# Substitutions in a minibinder against a GreA/GreB C-terminal domain protein

A tryptophan in a loop is the most distinctive residue of this site on the target, a transcription elongation factor GreA/GreB C-terminal domain-containing protein from Prolixibacteraceae. All structures and changes in binding below came from computation, not measurement.

Target sequence: MLVSIVDFNQIMPLVNASGINYSSRHGSIQGVRKKLLAAQIVQPHELPPDVVSMNSVVTLRPVDATVACSIQLVYPTFENVRENRISIFSALGVTLFLGKIGEELSYTNWQGTHRVQILDIPFQPEANGNYVPMKSYE

Starting 92-residue minibinder: SEEAEALLGFKLKIVADAFPSLEEPRKNHRYVVEFFLKQKFGIDSADKFSDDFKEELLDGMIVRYGLDENVTDPEALEKFEKYDKYIEKIKN

Predicted complex (target, then binder):
């Protein structure tokens, strides 16, 4: 499991500050911490283009359906679910983070258990040499 | 169509995942109901519907689209089907 040094350095302070700002998302935030601590840190140009990174656009489907939709994985302050911007600290968001194209993933929230497959990553910032700057939370 | 309903249901689950529950009625359920009305019927504002109508619609949406796997409510689903047809008639 690989993570860019840029994403690691921007996410880890948010995870460390979570008890102050994001207490209702504690389980998902600990999931993000676990992924960051287990991942190998690489430079952005070394991240494979089939890995979900921050600000990636991800196409996904329920594993039991043929329909699909796309979302963008964003930092919490840019969350806008009506515009398909899903926070890294949501149950879906933490599950998608660092996932690969073709992977079948499971997550649980208040609604129940969900199973989704990553079909494609139409936009990955690292593959394009670009990223959307975000405001750090300390 | 069946595919359109499956897609809408998937999108509703994603929107609902943004909230820790639907128990904060004026924030959480309003977003979910407004998203449903916009996506399915092209309705931009829920203000022409009463709060009671919107709550009953949400109760039916939860069952119809499986937004809470622990909820079984045949009466809510029956009301939803009537409200769905009613909204279709008046969406002009």
């Amino acid at each position: 499991m690989l993570v860019s040094i840029v994403d690691f350095n921007q996410i880890m302070p948010l995870v460390n500050a979570s008890g102050i700002n994001y207490s209702s998302r504690h389980g998902s935030i600990q999931g993000v911490r676990k992924k960051l601590l287990a991942a190998q840190i690489v430079q952005p140009h070394e991240l494979p283009p089939d890995v979900v990174s921050m600000n990636s656009v991800v196409t996904l489907r329920p594993v039991d359906a043929t329909v699909a939709c796309s979302i963008q994985l964003v930092y919490p302050t840019f969350e806008n679910v009506r515009e398909n911007r899903i926070s890294i600290f949501s149950a879906l968001g933490v599950t998608l983070f660092l996932g690969k194209i073709g992977e079948e993933l499971s997550y649980t929230n208040w609604q129940g258990t969900h199973r989704v497959q990553i079909l494609d990553i139409p936009f990955q910032p690292e593959a394009n040499g670009n990223y959307v700057p975000m405001k750090s939370y300390e | 169509s069946e595919e359109a309903e499956a897609l809408l249901g998937f999108k509703l689950k994603i929107v609902a995942d943004a909230f820790p529950s639907l128990e904060e009625p004026r924030k959480n359920h309003r977003y979910v109901v407004e998203f449903f009305l916009k996506q399915k019927f092209g309705i931009d504002s829920a203000d022409k519907f009463s709060d009671d109508f919107k709550e009953e619609l949400l109760d039916g949406m939860i069952v119809r689209y499986g937004l809470d796997e622990n909820v079984t409510d045949p009466e809510a689903l029956e009301k939803f089907e009537k409200y769905d047809k009613y909204i279709e008639k008046i969406k002009n």

At the start, the binder's first helix set F10 and I14 against largely nonpolar target residues, while its D17 hydrogen-bonded to target R25, L92 and N109. Binder A16, F19, L22 and D68 met the target tryptophan, W110, and helix 2 reached target R82. Each design was made from the best one so far, called the parent.

## E3D/E34P

Versus the parent, E3D/E34P was predicted to be an equally good binder. Position 3, in helix 1, remained at the fringe near target V67. In helix 2, proline gave up the salt bridge from E34 to target R82, suggesting that this charge pair was dispensable. Neither substitution was kept.

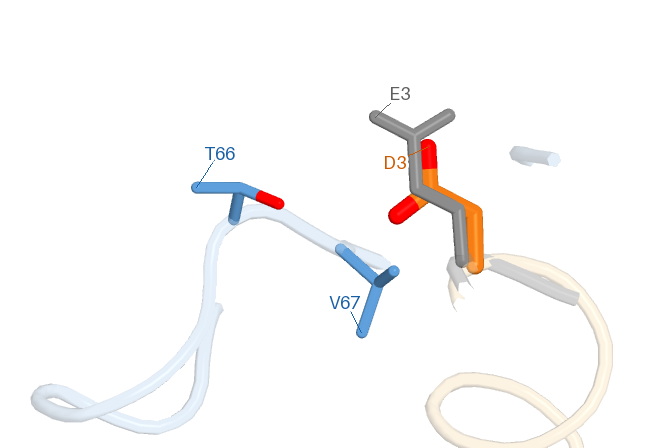
E3D beside target T66 and V67, with the old side chain gray, the new one orange and target residues blue. Only one of the repeated predictions is pictured each time, with dashes for its possible hydrogen bonds; the text follows the consensus of the predictions, so the two can differ.

## K11E/S21A

The K11E/S21A variant's computed affinity was maintained. Reversing the charge at helix 1 position 11 removed its contact with target C69, while alanine in the following loop settled against target W110, which serine had only grazed. These changes may have been minor or may have cancelled out. The parent stayed.

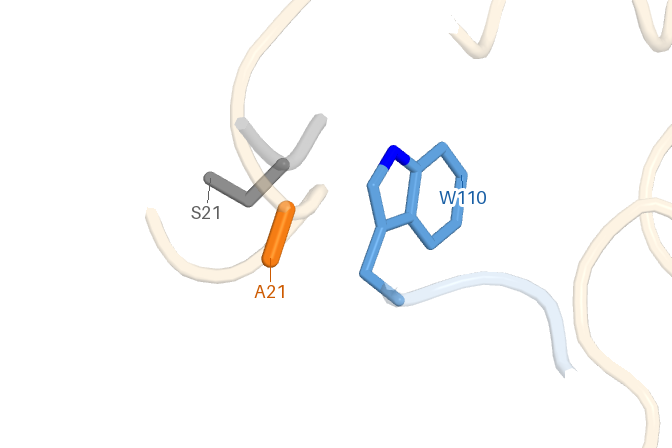
S21A next to target W110.

## L7I/A18H

L7I/A18H was expected to lower affinity sharply. Both helix 1 positions kept their target partners, V67 for residue 7, and R25 and V81 for residue 18. However, binder F10, I14 and A16 lost contacts with target R61, I71 and W110, respectively. The bulkier histidine may have nudged the helix, though a branched isoleucine could also have contributed.

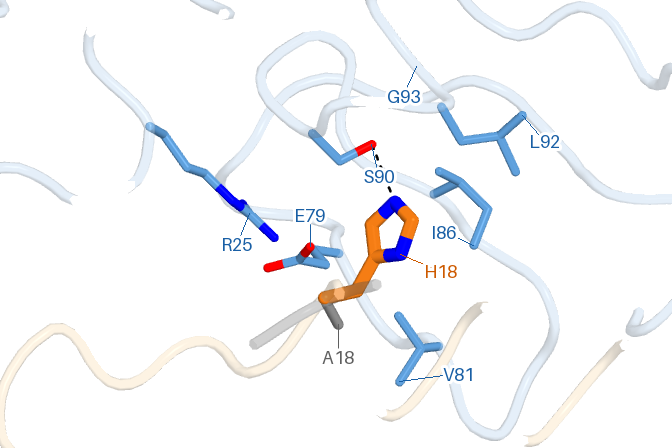
A18H among target R25, E79, V81, I86, S90, L92 and G93.

## A16S/E69N

For A16S/E69N, the predicted outcome was a loss of affinity. Serine in helix 1 retained alanine's contacts with target W110. Loop residue 69 kept its backbone hydrogen bond to target Q111 but left G112, and the backbone bonds from binder K13 to target Q111 and binder D17 to target R25 disappeared. Either substitution could have been responsible.

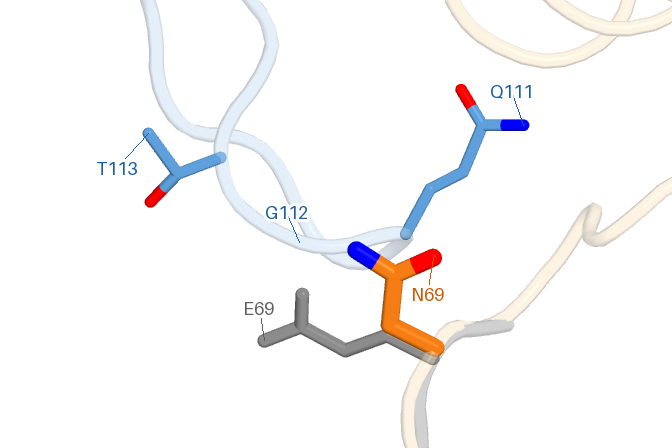
E69N with target Q111, G112 and T113.

## P20G/Y83F

P20G/Y83F, compared with the parent, was predicted to preserve affinity. Loop position 20 only brushed target W110 before and after, and position 83 in helix 4 had no lasting contact with the target. Their peripheral placement probably explained the tolerance. Neither was carried forward.

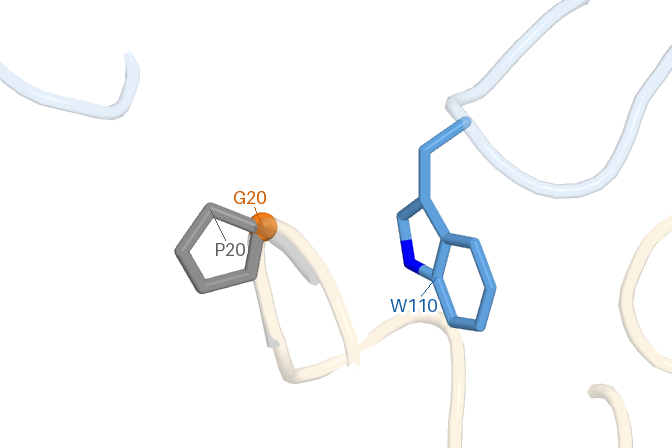
P20G near target W110.

## E3L/D17Y

Against the parent, E3L/D17Y was modelled as a much weaker binder. It could not be placed reliably on the target, so its new contacts were unknown. Binder E3 had been marginal, whereas D17 had hydrogen-bonded to target R25, N109 and the L92 backbone. Forcing a large ring into that polar network seemed the likelier cause, although D17Y was not tried alone.

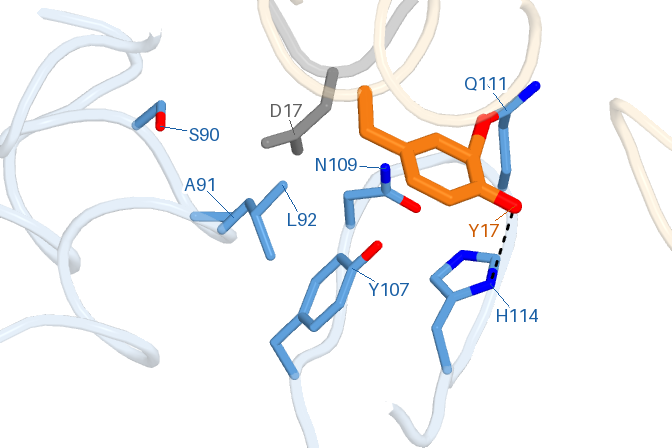
D17Y with target S90, A91, L92, Y107, N109, Q111 and H114.

## A16D/F19L

The A16D/F19L variant's predicted affinity fell steeply. Both original residues, near where helix 1 runs into a loop, had made backbone hydrogen bonds to target W110. Both bonds vanished, as did binder L22's contact with that tryptophan. A new hydrogen bond from D16 to target Q111 apparently could not compensate. Side-chain changes can thus cost backbone interactions too.

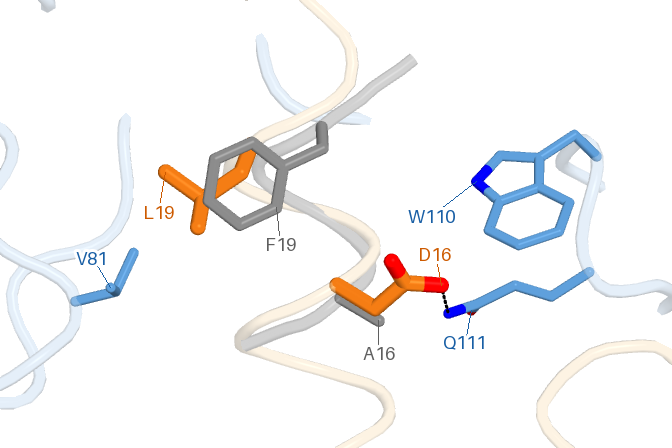
A16D and F19L beside target V81, W110 and Q111.

## F35E/L67R

F35E/L67R was expected to lower affinity greatly. In helix 2, F35 had rested against target R82, but glutamate found no stable partner despite its complementary charge. Loop residue 67, formerly skimming target W110 and Q111, now leaned on Q111, while binder K13 and E69 lost their backbone bonds to it. Either disturbed region could account for the drop.

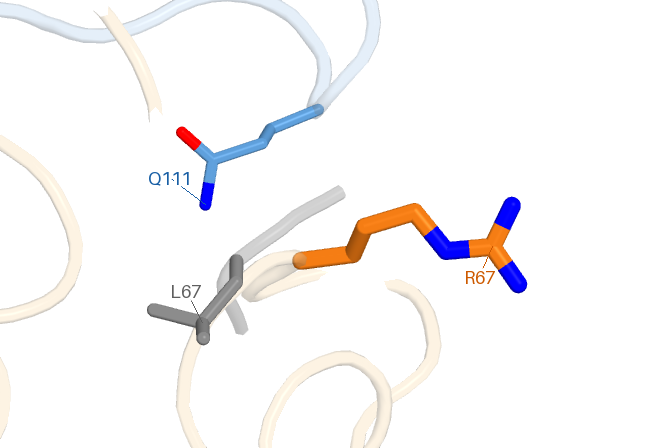
L67R near target Q111, with the old binder superimposed on the new pose.

## F10L/F19K

For F10L/F19K, the prediction was a loss of affinity. Binder F10 had spanned target L60, R61, P62, C69 and V116. The smaller leucine kept P62 and C69 but traded the others for V67 and A68. Lysine at 19 lost the backbone bond to target W110, so both substitutions plausibly contributed.

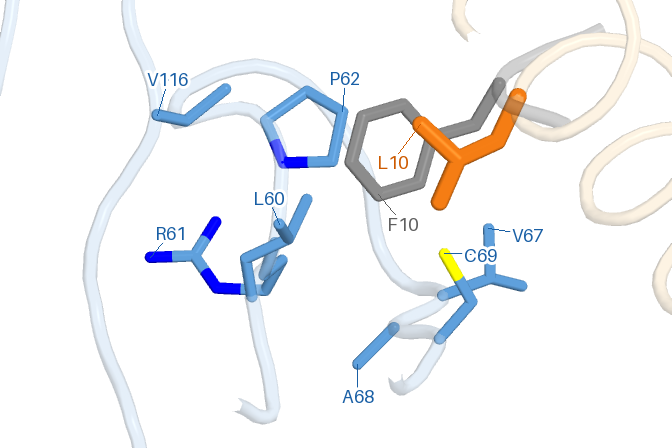
F10L among target L60, R61, P62, V67, A68, C69 and V116.

## L7M/L67Q

L7M/L67Q was predicted to reduce affinity far below the parent's. Methionine kept target V67 and added A68, but glutamine at 67 lost leucine's light touch on target W110 and Q111. Binder D68 also left W110, and backbone bonds from binder K13 and D17 went. L67 may have helped shape its loop, which would make it matter more than its sparse contacts implied.

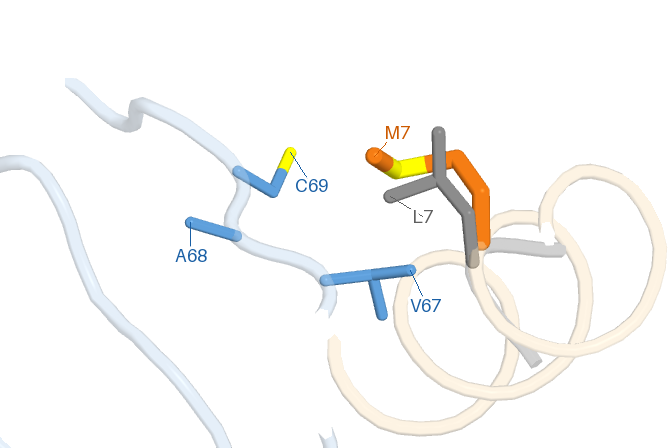
L7M beside target V67, A68 and C69.

## I14A/Y31F

Versus the parent, I14A/Y31F was predicted to be by far the weaker binder. No dependable bound arrangement emerged. Binder I14 had lain against target I71, I86 and L92, a hydrophobic patch that alanine was probably too short to fill. Y31 in helix 2 had only grazed target R82, making it the less likely culprit, though the two were not separated.

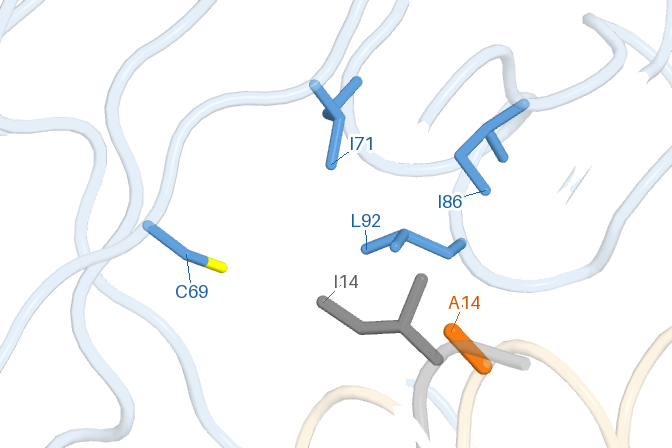
I14A with target C69, I71, I86 and L92.

## E3K/L7F

The E3K/L7F variant's modelled affinity held steady. Lysine at 3 stayed at the edge near target T66 and V67, and phenylalanine shifted position 7's contact from target V67 to C69. This end of helix 1 seemed to accept both a charge reversal and a larger ring. The parent was retained.

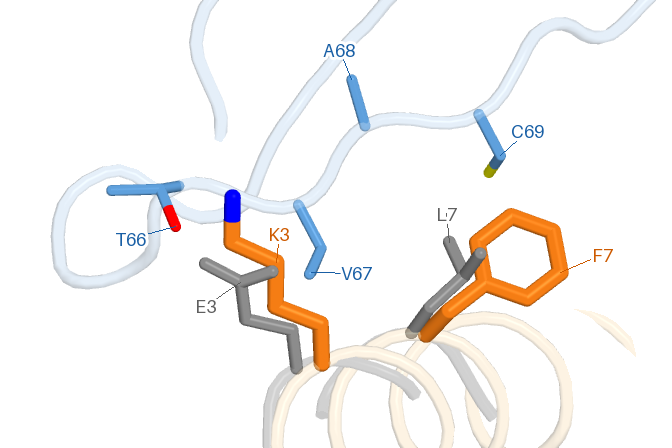
L7F and E3K alongside target T66, V67, A68 and C69.

## A16S/Y31D

A16S/Y31D was expected to lower affinity. Aspartate turned a glancing contact with target R82 into a salt bridge, but S16, while still against target W110, lost its backbone bond there. Both designs containing A16S fared worse and lost the bond from binder D17 to target R25, casting suspicion on serine without isolating it.

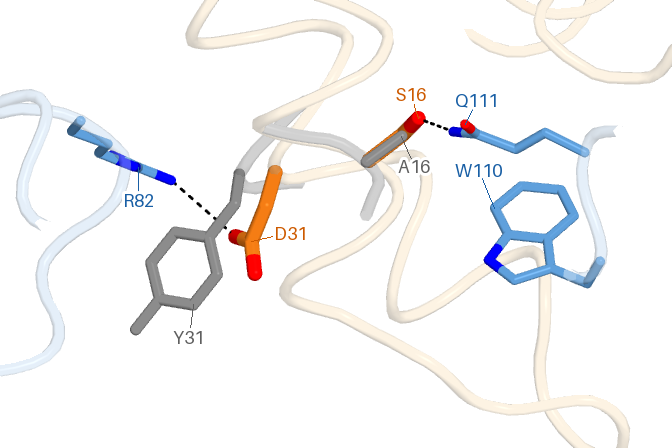
A16S and Y31D with target R82, W110 and Q111.

## F10M/I14V

For F10M/I14V, the computed outcome was a loss of affinity. Methionine covered most of phenylalanine's patch and reached target V67 and A68, but missed V116. Valine held target I86 and L92 but fell short of I71. Being hydrophobic was apparently not enough for this pair, and shape and reach probably mattered too.

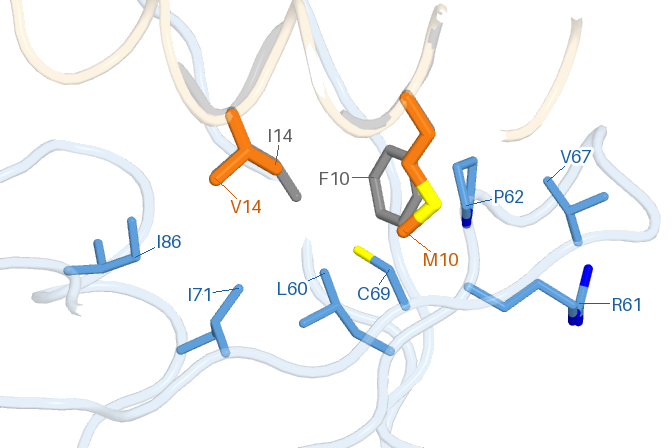
F10M and I14V among target L60, R61, P62, V67, C69, I71 and I86.

## L22K/Y31L

L22K/Y31L, compared with the parent, was predicted to enhance affinity, and it became the new parent. Both positions lay in helix 2. Lysine kept leucine's contact with target W110, a reasonable pairing because its long chain and positive charge can both suit an aromatic ring. Leucine at 31 sat more firmly against target R82 than tyrosine had. Either could have supplied the gain.

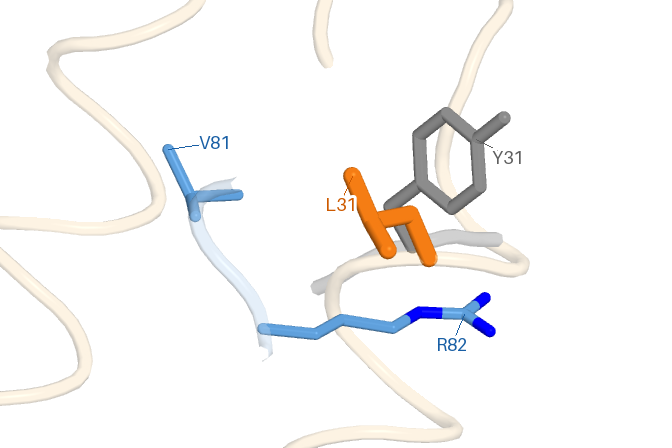
Y31L beside target V81 and R82.

## L31Q/L67Y

Versus the new parent, L31Q/L67Y was computed to be a much weaker binder. Glutamine loosened the contact with target R82, and tyrosine at 67 only skimmed target Q111. Binder K13 and E69 lost their backbone bonds to Q111, and E69 left target G112. Every design replacing L67 had now fared much worse, though always with a second substitution.

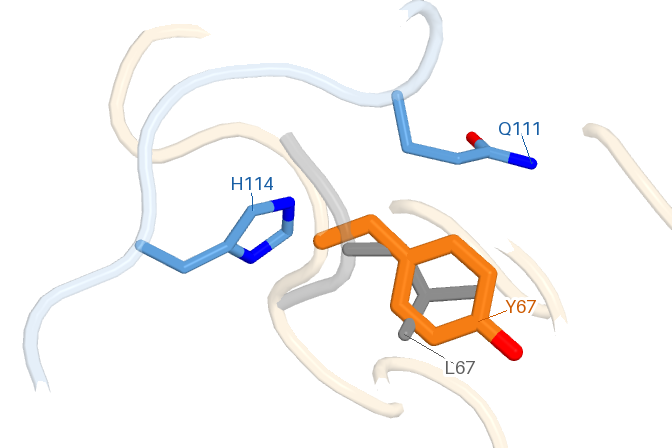
L67Y near target Q111 and H114, with the old binder overlaid on the new pose.

## P25F/L31Y

P25F/L31Y was expected to raise affinity, and it became the parent, retaining K22. In helix 2, phenylalanine took over proline's contact with target W110, perhaps offering a broader aromatic surface. The restored Y31 now lay against target V81 and R82 and made a backbone hydrogen bond to R82. The gain came despite binder K11 and I14 losing touch with target C69 and I71, respectively.

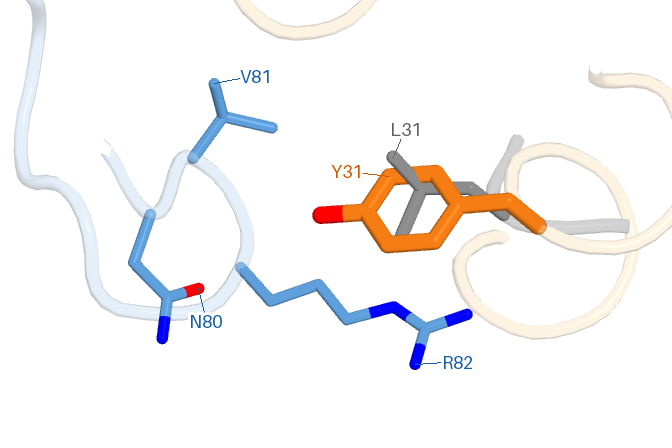
L31Y with target N80, V81 and R82.

## V15M/E34S

For V15M/E34S, the prediction was essentially no change in affinity. Methionine in helix 1 kept valine's contact with target V81, while serine replaced the salt bridge to target R82 with a hydrogen bond. As with E34P, a negative charge there seemed optional. Neither substitution was kept.

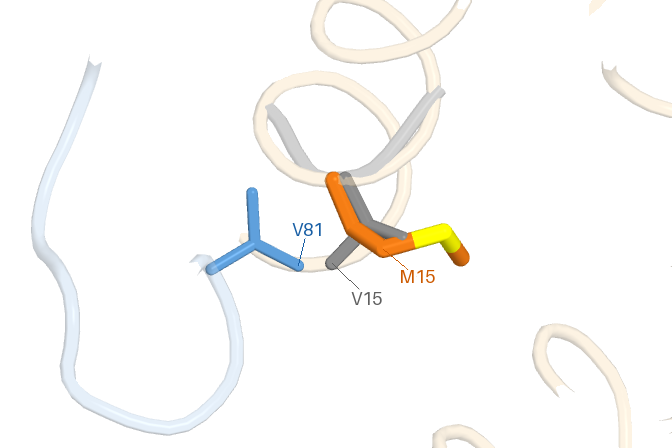
V15M next to target V81.

## The final design: L22K/P25F

The best design came from L22K/Y31L followed by P25F/L31Y. Position 31 had returned to tyrosine, so only L22K/P25F separated it from the start. Together, these two substitutions gave far better predicted binding, with a confidently modelled interface.

Final sequence: SEEAEALLGFKLKIVADAFPSKEEFRKNHRYVVEFFLKQKFGIDSADKFSDDFKEELLDGMIVRYGLDENVTDPEALEKFEKYDKYIEKIKN

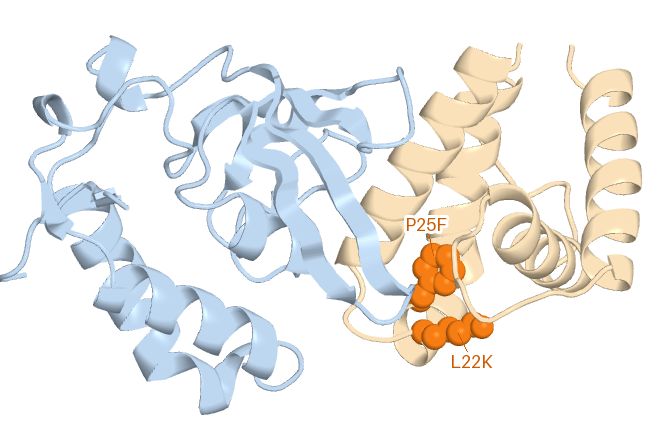
The whole final complex, with the target pale blue, the binder pale orange and the L22K and P25F side chains as orange spheres.

## What this target wants from a binder

The predictions favored a first helix with an aromatic F10 for the patch around target L60 and V116, a full-sized I14 against target I86 and L92, and a compact, polar D17 bonding to target R25, L92 and N109. They also favored keeping the small alanines at binder positions 16 and 18.

Around target W110, the preferred binder combined F19 with K22 and F25, while retaining L67 and E69 beside target Q111. At target R82, close packing from binder Y31 and F35 appeared more useful than added negative charge. Binder positions 3, 11, 15, 20, 21, 34 and 83 accepted at least some change.

Because substitutions came in pairs, these individual preferences remain inferences. The predictions argued against shrinking binder residues 10 and 14, adding bulk at 17 or 18, making 16 polar, or replacing F19 or L67, and they favored preserving the backbone hydrogen bonds to the target's tryptophan loop.